# Nanobody mutations against an EthD domain-containing protein

The target is an EthD domain-containing protein from Branchiibius.

Target sequence: MHRITVVYEQPTSVDEFEEHYANTHVDLVKSLPGLRRFTTSHPRGLGGEKTPYFVAELWFDDEAALNAALTSPQMAAAGKDAATLPADMTMYLAEVVEQ

Starting nanobody, numbered sequentially: QVQLQESGGGLVQAGGSLRLSCTTSGLTTRNLIISWFRQAPGEEREFVGAIRLKDGKTDYADSVKGRFTISRDNAKNTFYLQMNSLKTEDTAVYYCAAQLEFFVLLPEGFAYWGQGTQVTVSS

All structures here are computed models, so every effect on binding is a prediction, not a measurement.

## F102R, F103T, G109N

In the nanobody's CDR3, Phe102 lies against target Met89, Thr90 and Met91, Phe103 covers Met75, Gly79 and Met91, and Gly109 grazes Ala76 and Lys80. Predicted binding is far weaker than for the starting parent. No reliable pose emerges, plausibly because polar side chains suit this methionine-rich surface poorly.

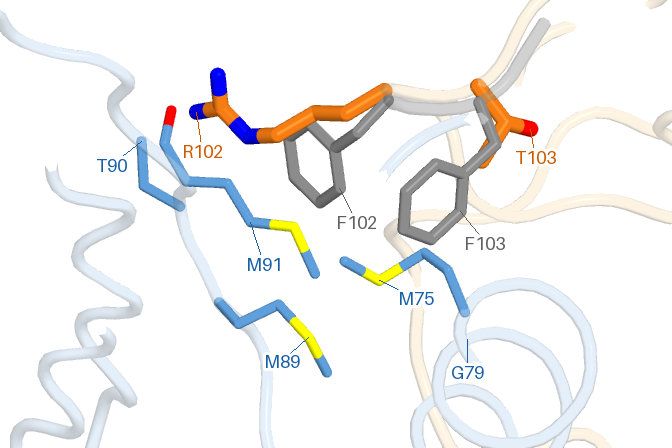
F102R and F103T overlaid on the parent's pose near target Met75, Met89 and Met91, with old side chains gray, new ones orange and target residues blue. Each close-up shows one of several predicted models, with close polar atoms joined by dashes; a bond that most other predictions lack is treated as absent in the text.

## L106A, F110L

CDR3's Leu106 brushes target Leu70 and Thr71, while Phe110 rests on Met75 and Ala76. The pair is expected to hurt badly. Ala106 makes no lasting contact and Leu110 keeps only Ala76, so reduced nonpolar coverage may contribute.

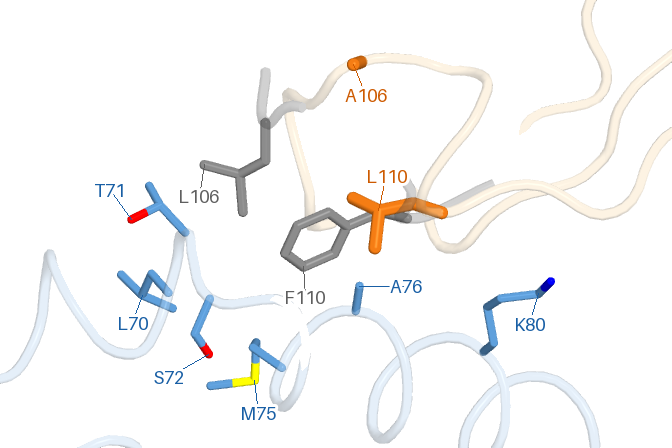
F110L and L106A near target Leu70, Thr71, Met75 and Ala76.

## T29W, N31V, G109L, F110T

In CDR1, Thr29 touches target Ala83 and hydrogen-bonds to Asp88 and the Ala87 backbone, while Asn31 bonds to the Met89 backbone. Gly109 and Phe110 sit by target Ala76. This design is predicted to bind far worse. Its placement is uncertain, but tryptophan and valine are unlikely to reproduce those hydrogen bonds.

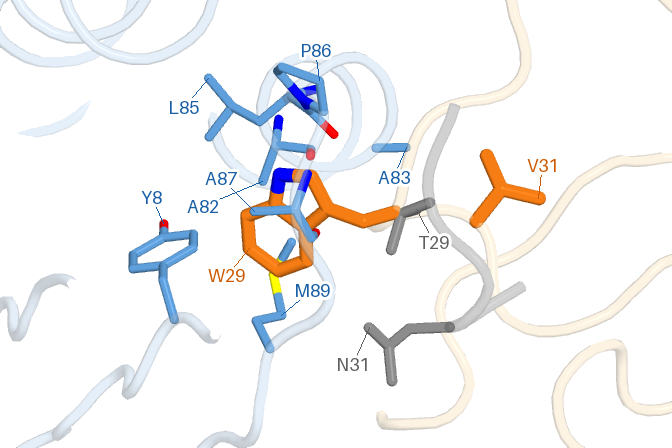
T29W and N31V overlaid on the parent's pose near target Ala83, Ala87 and Met89.

## L27Y, L106F, F110H, Y112K

CDR1's Leu27 contacts target Ala83, Leu106 and Phe110 line the stretch from Leu70 to Ala76, and Tyr112 lies along Lys80, bonding to its backbone. Predicted binding is much weaker, with no dependable pose. A lysine facing target Lys80 could be repelled, though any of the four mutations may be responsible.

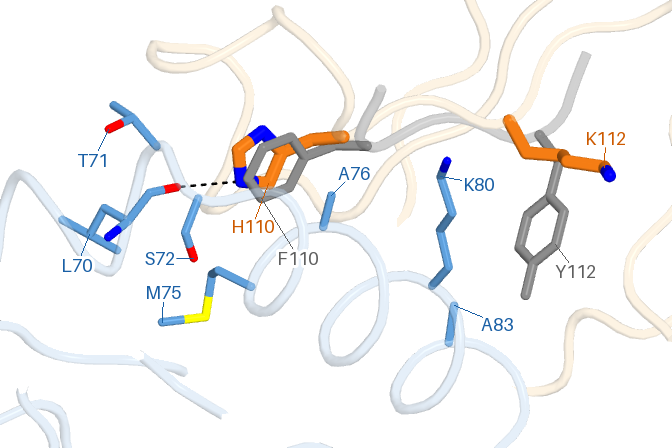
F110H and Y112K near target Met75, Ala76 and Lys80.

## T28R, F110S

CDR1's Thr28 hydrogen-bonds to the backbone of target Thr84 and Leu85, and Phe110 covers Met75 and Ala76. The design is predicted to bind more tightly and becomes the parent.

Arg28 forms a salt bridge with target Glu16, leans on Thr84 and Pro86, and makes a backbone-to-backbone hydrogen bond with Ala83. Ser110 retains only Ala76. Arginine's reach and charge offer a likely explanation, although neither mutation is tested alone. A ring at 110 is evidently dispensable here.

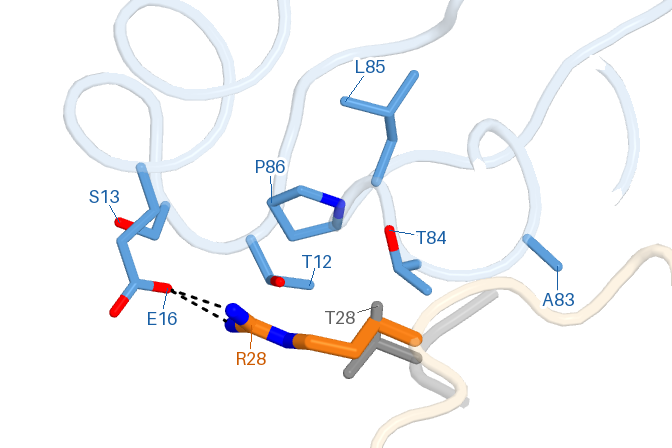
T28R near target Glu16, Ala83, Thr84 and Pro86.

## L27Y, L32I, L100R, L106T

Leu27 and, faintly, Leu32 touch target Ala83. In CDR3, Leu100 sits on target Gly79 and Ala83, and Leu106 on Leu70. These mutations are expected to hurt greatly.

Ile32 settles on Ala83, but Tyr27 loosens and Thr106 loses contact. Arg100 bonds to the backbone of target Ala82 and Ala87, which may not repay the cost of burying a charge on a nonpolar patch.

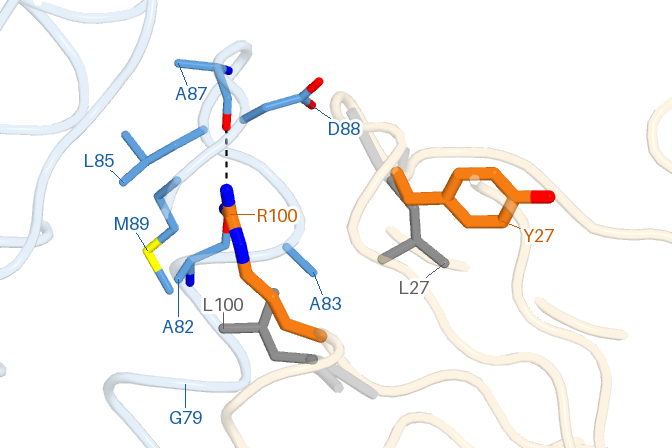
L100R and L27Y near target Gly79, Ala82, Ala83 and Ala87.

## R28T, T29N, I33V, L105G

Arg28 pairs with target Glu16, and Thr29 bonds to Ala87 and Asp88 while touching Ala83 and Met89. Ile33 in CDR1 and Leu105 in CDR3 have no consistent partners. The design is predicted to bind far more weakly. The salt bridge disappears and Asn29 keeps only the Ala87 bond, suggesting a loosened CDR1.

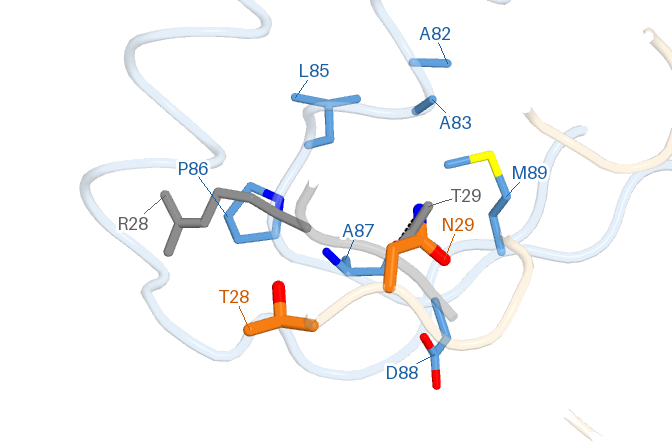
T29N and R28T near target Ala83, Ala87 and Asp88.

## F102N, S110I, A111L

Phe102 spans target Met89 and Met91, Ser110 meets Ala76, and Ala111 skims Lys80. Predicted binding is weaker. Asn102 holds only Met91, while the other two positions gain nothing. A small amide probably covers the methionines less well than a ring.

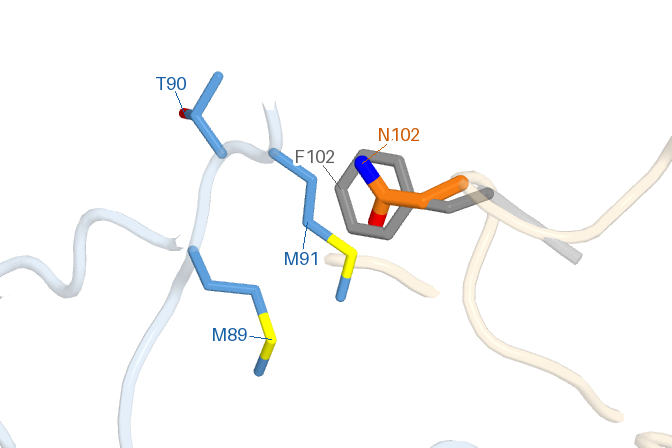
F102N near target Met89, Thr90 and Met91.

## L32V, L105F, P107R, G109L

Leu32 grazes target Ala83. In CDR3, Leu105 has no regular partner, Pro107 rests on target Thr71, and Gly109 just reaches Ala76 and Lys80. The combination is expected to help, and it is carried forward as the parent.

Phe105 now meets target Leu70, and Leu109 joins Leu106 on Ala76. Val32 changes little, Arg107 finds no stable contact, and Leu27 eases off Ala83. Added nonpolar packing by CDR3 may account for the gain.

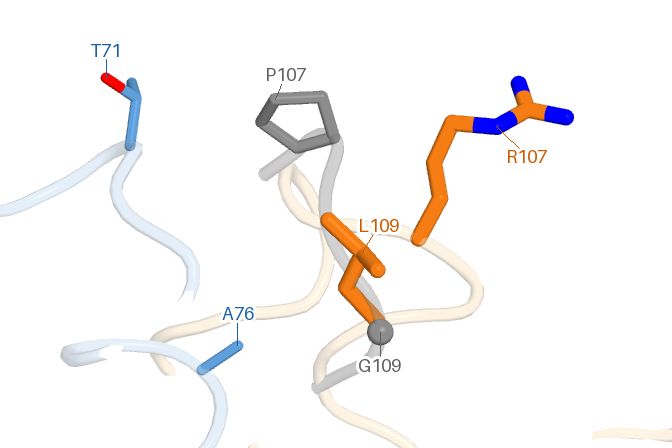
G109L and P107R near target Thr71 and Ala76.

## G26A, T29P, R30L, Y112W

CDR1's Gly26 skims target Ala83 and Thr84, Thr29 bonds to Ala87 and Asp88, and Arg30 forms a salt bridge with Asp88. Tyr112 lies along target Lys80. The design is predicted to bind much worse.

Pro29 loses both hydrogen bonds, Leu30 loses the salt bridge, and Ala26 makes no lasting contact. Trp112 keeps Lys80 and adds Thr84, so the damage more likely lies in CDR1.

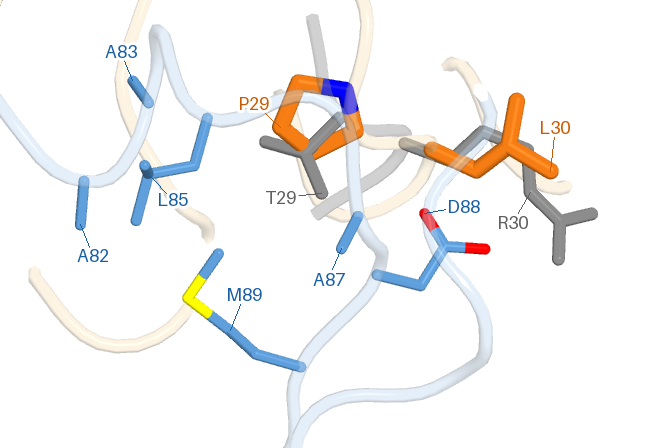
T29P and R30L near target Ala83, Ala87 and Asp88.

## N31E, L100Y, L109R

Asn31 bonds to the target's Met89 backbone, Leu100 covers Gly79, Ala82 and Ala83, and Leu109 touches Ala76. Predicted binding is far weaker, and the model finds no trustworthy pose. Glu31 would bring negative charge near target Asp88, and Tyr100 may be too bulky so close to the helix.

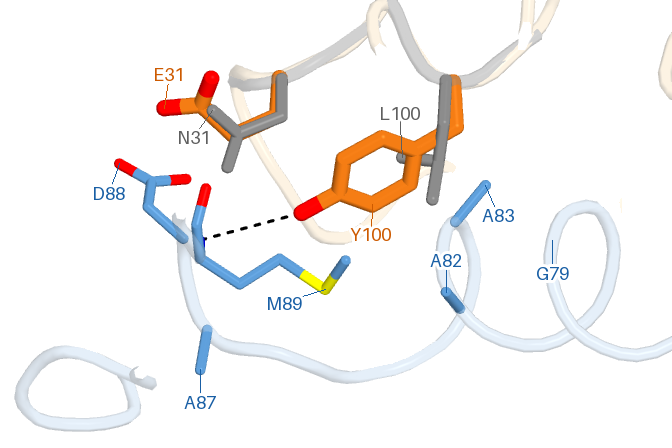
L100Y and N31E near target Gly79, Ala83, Asp88 and Met89.

## R28Y, F105L

Arg28 links target Glu16, Ala83, Thr84 and Pro86, while Phe105 rests on Leu70. The pair is expected to hurt severely. Tyr28 keeps only Pro86 and Leu105 disengages, so both the missing charge and the missing CDR3 ring could matter.

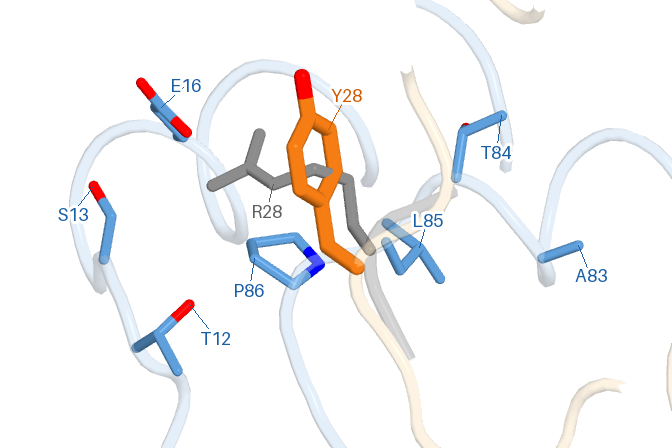
R28Y near target Glu16, Thr84 and Pro86.

## R52I, V104P, L109E

Arg52 in CDR2 and Val104 in CDR3 have no persistent target contacts, and Leu109 sits on target Ala76. This design is predicted to bind better and becomes the parent.

Ile52 stays clear of the target, Pro104 meets Leu70, and Glu109 lies against Pro73 and Ala76. CDR3 also rearranges, with Phe105 taking over target Met75, Gly79 and Met91 from Phe103. Proline restricts the backbone and may favor this loop shape, though its effect is not isolated.

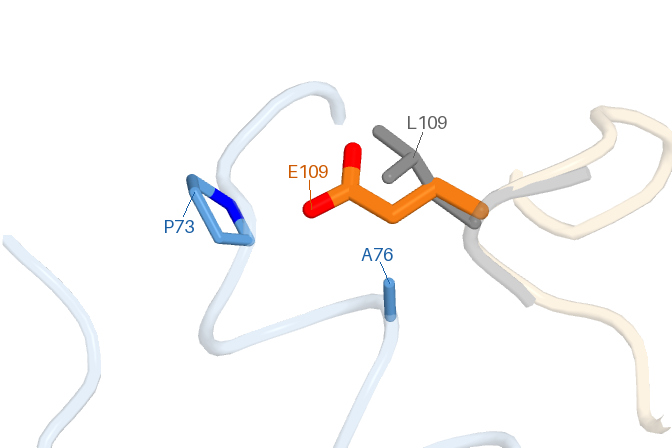
L109E near target Pro73 and Ala76.

## L27D, N31F, L100P

Leu27 brushes target Ala83, Asn31 bonds to the Met89 backbone, and Leu100 covers Gly79, Ala82 and Ala83. The design is predicted to bind far more weakly and has no well-defined pose. Phe31 lacks a hydrogen-bonding side chain, and Pro100 may distort the base of CDR3.

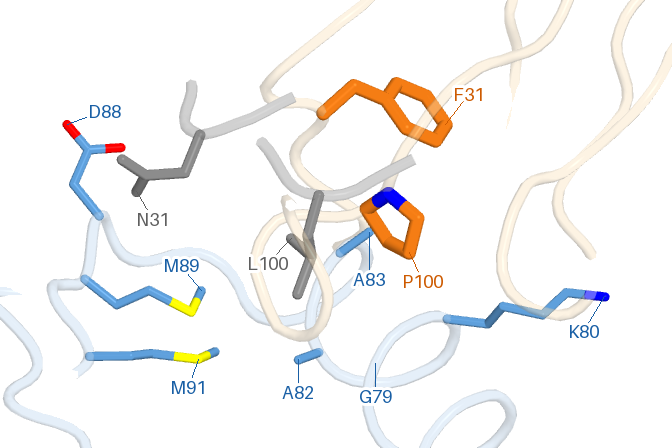
L100P and N31F overlaid on the parent's pose near target Gly79, Ala83 and Met89.

## R28T, T29N, P104R, E109D

Arg28 and Thr29 engage target Glu16 and Asp88, Pro104 touches Leu70, and Glu109 spans Pro73 and Ala76. Predicted binding is much weaker.

Thr28 and Asn29 bond to the target backbone but give up both acidic partners. Arg104 loses contact, the shorter Asp109 scarcely reaches the helix, and Phe105 leaves Met75 and Gly79. The new backbone bonds apparently cannot offset losses in both loops.

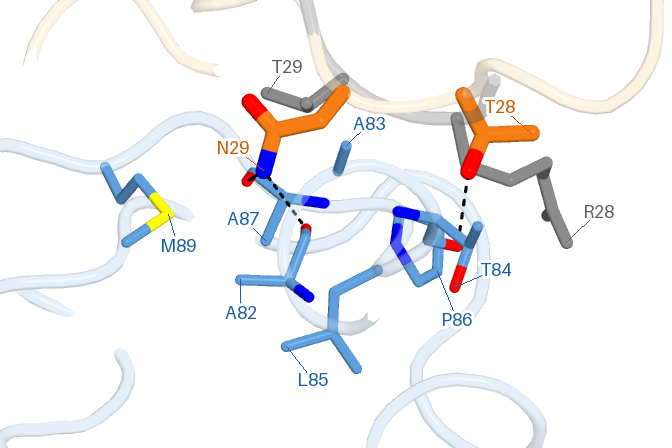
T29N and R28T near target Ala82, Ala83, Thr84 and Ala87.

## G26A, R107M

Gly26 skims target Ala83 and Thr84. In this parent, Arg107 hydrogen-bonds to the backbone of target Leu70, Thr71 and Ser72. These mutations are expected to hurt a great deal.

Neither new residue holds a contact, Pro104 leaves Leu70, and Phe105 leaves Met75. Methionine cannot donate arginine's hydrogen bonds, which probably steady CDR3. Ala26 may also contribute, since Arg28 loses its Ala83 bond in both designs carrying it.

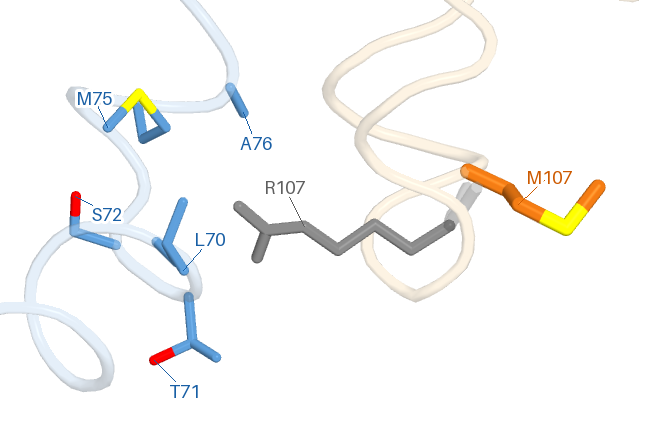
R107M near target Leu70, Thr71 and Ser72.

## L27I, R28W, F105Q

Leu27 grazes target Ala83, Arg28 pairs with Glu16, and Phe105 covers Met75, Gly79 and Met91. The design is predicted to bind far worse. Ile27 changes little, Trp28 lies along target Thr84 to Pro86 without a salt bridge, and Gln105 disengages. Losing both the charge pair and the aromatic cover probably explains the drop.

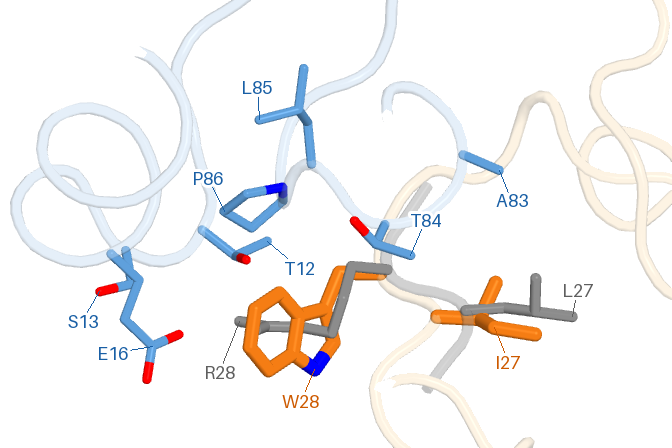
R28W and L27I near target Glu16, Ala83 and Pro86.

## The resulting design

The best design carries T28R, L32V, R52I, V104P, L105F, P107R, G109E and F110S. It has a confidently modeled interface and is predicted to bind far more tightly than the starting nanobody.

Final sequence: QVQLQESGGGLVQAGGSLRLSCTTSGLRTRNVIISWFRQAPGEEREFVGAIILKDGKTDYADSVKGRFTISRDNAKNTFYLQMNSLKTEDTAVYYCAAQLEFFPFLREESAYWGQGTQVTVSS

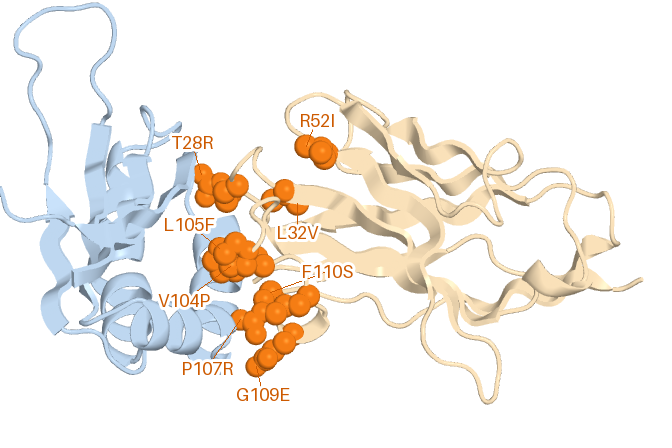
The final complex, with the target pale blue, the nanobody pale orange and side chains that differ from the start as orange spheres.

## What the target wants

In CDR1, the predictions favor polar partners: Arg28 for target Glu16, Arg30 for Asp88, Thr29 for Asp88 and the Ala87 backbone, and Asn31 for the Met89 backbone.

In CDR3, they favor a nonpolar core, with Leu100 against the target's small Gly79, Ala82 and Ala83, Phe102 over Met89 to Met91, and Phe105 over Met75, Gly79 and Met91. Around it, Pro104 meets target Leu70, Arg107 bonds to the backbone from Leu70 to Ser72, and Tyr112 lies along Lys80. Near target Ala76, both leucine and glutamate at 109 appear in improved designs, as does a small serine at 110.

The predictions disfavor removing CDR1's charges or hydrogen bonds, putting polar residues at 102 or 105, and replacing Leu100 with a charged, bulky or rigid residue. Because every design combines mutations, these preferences are inferred from groups of changes.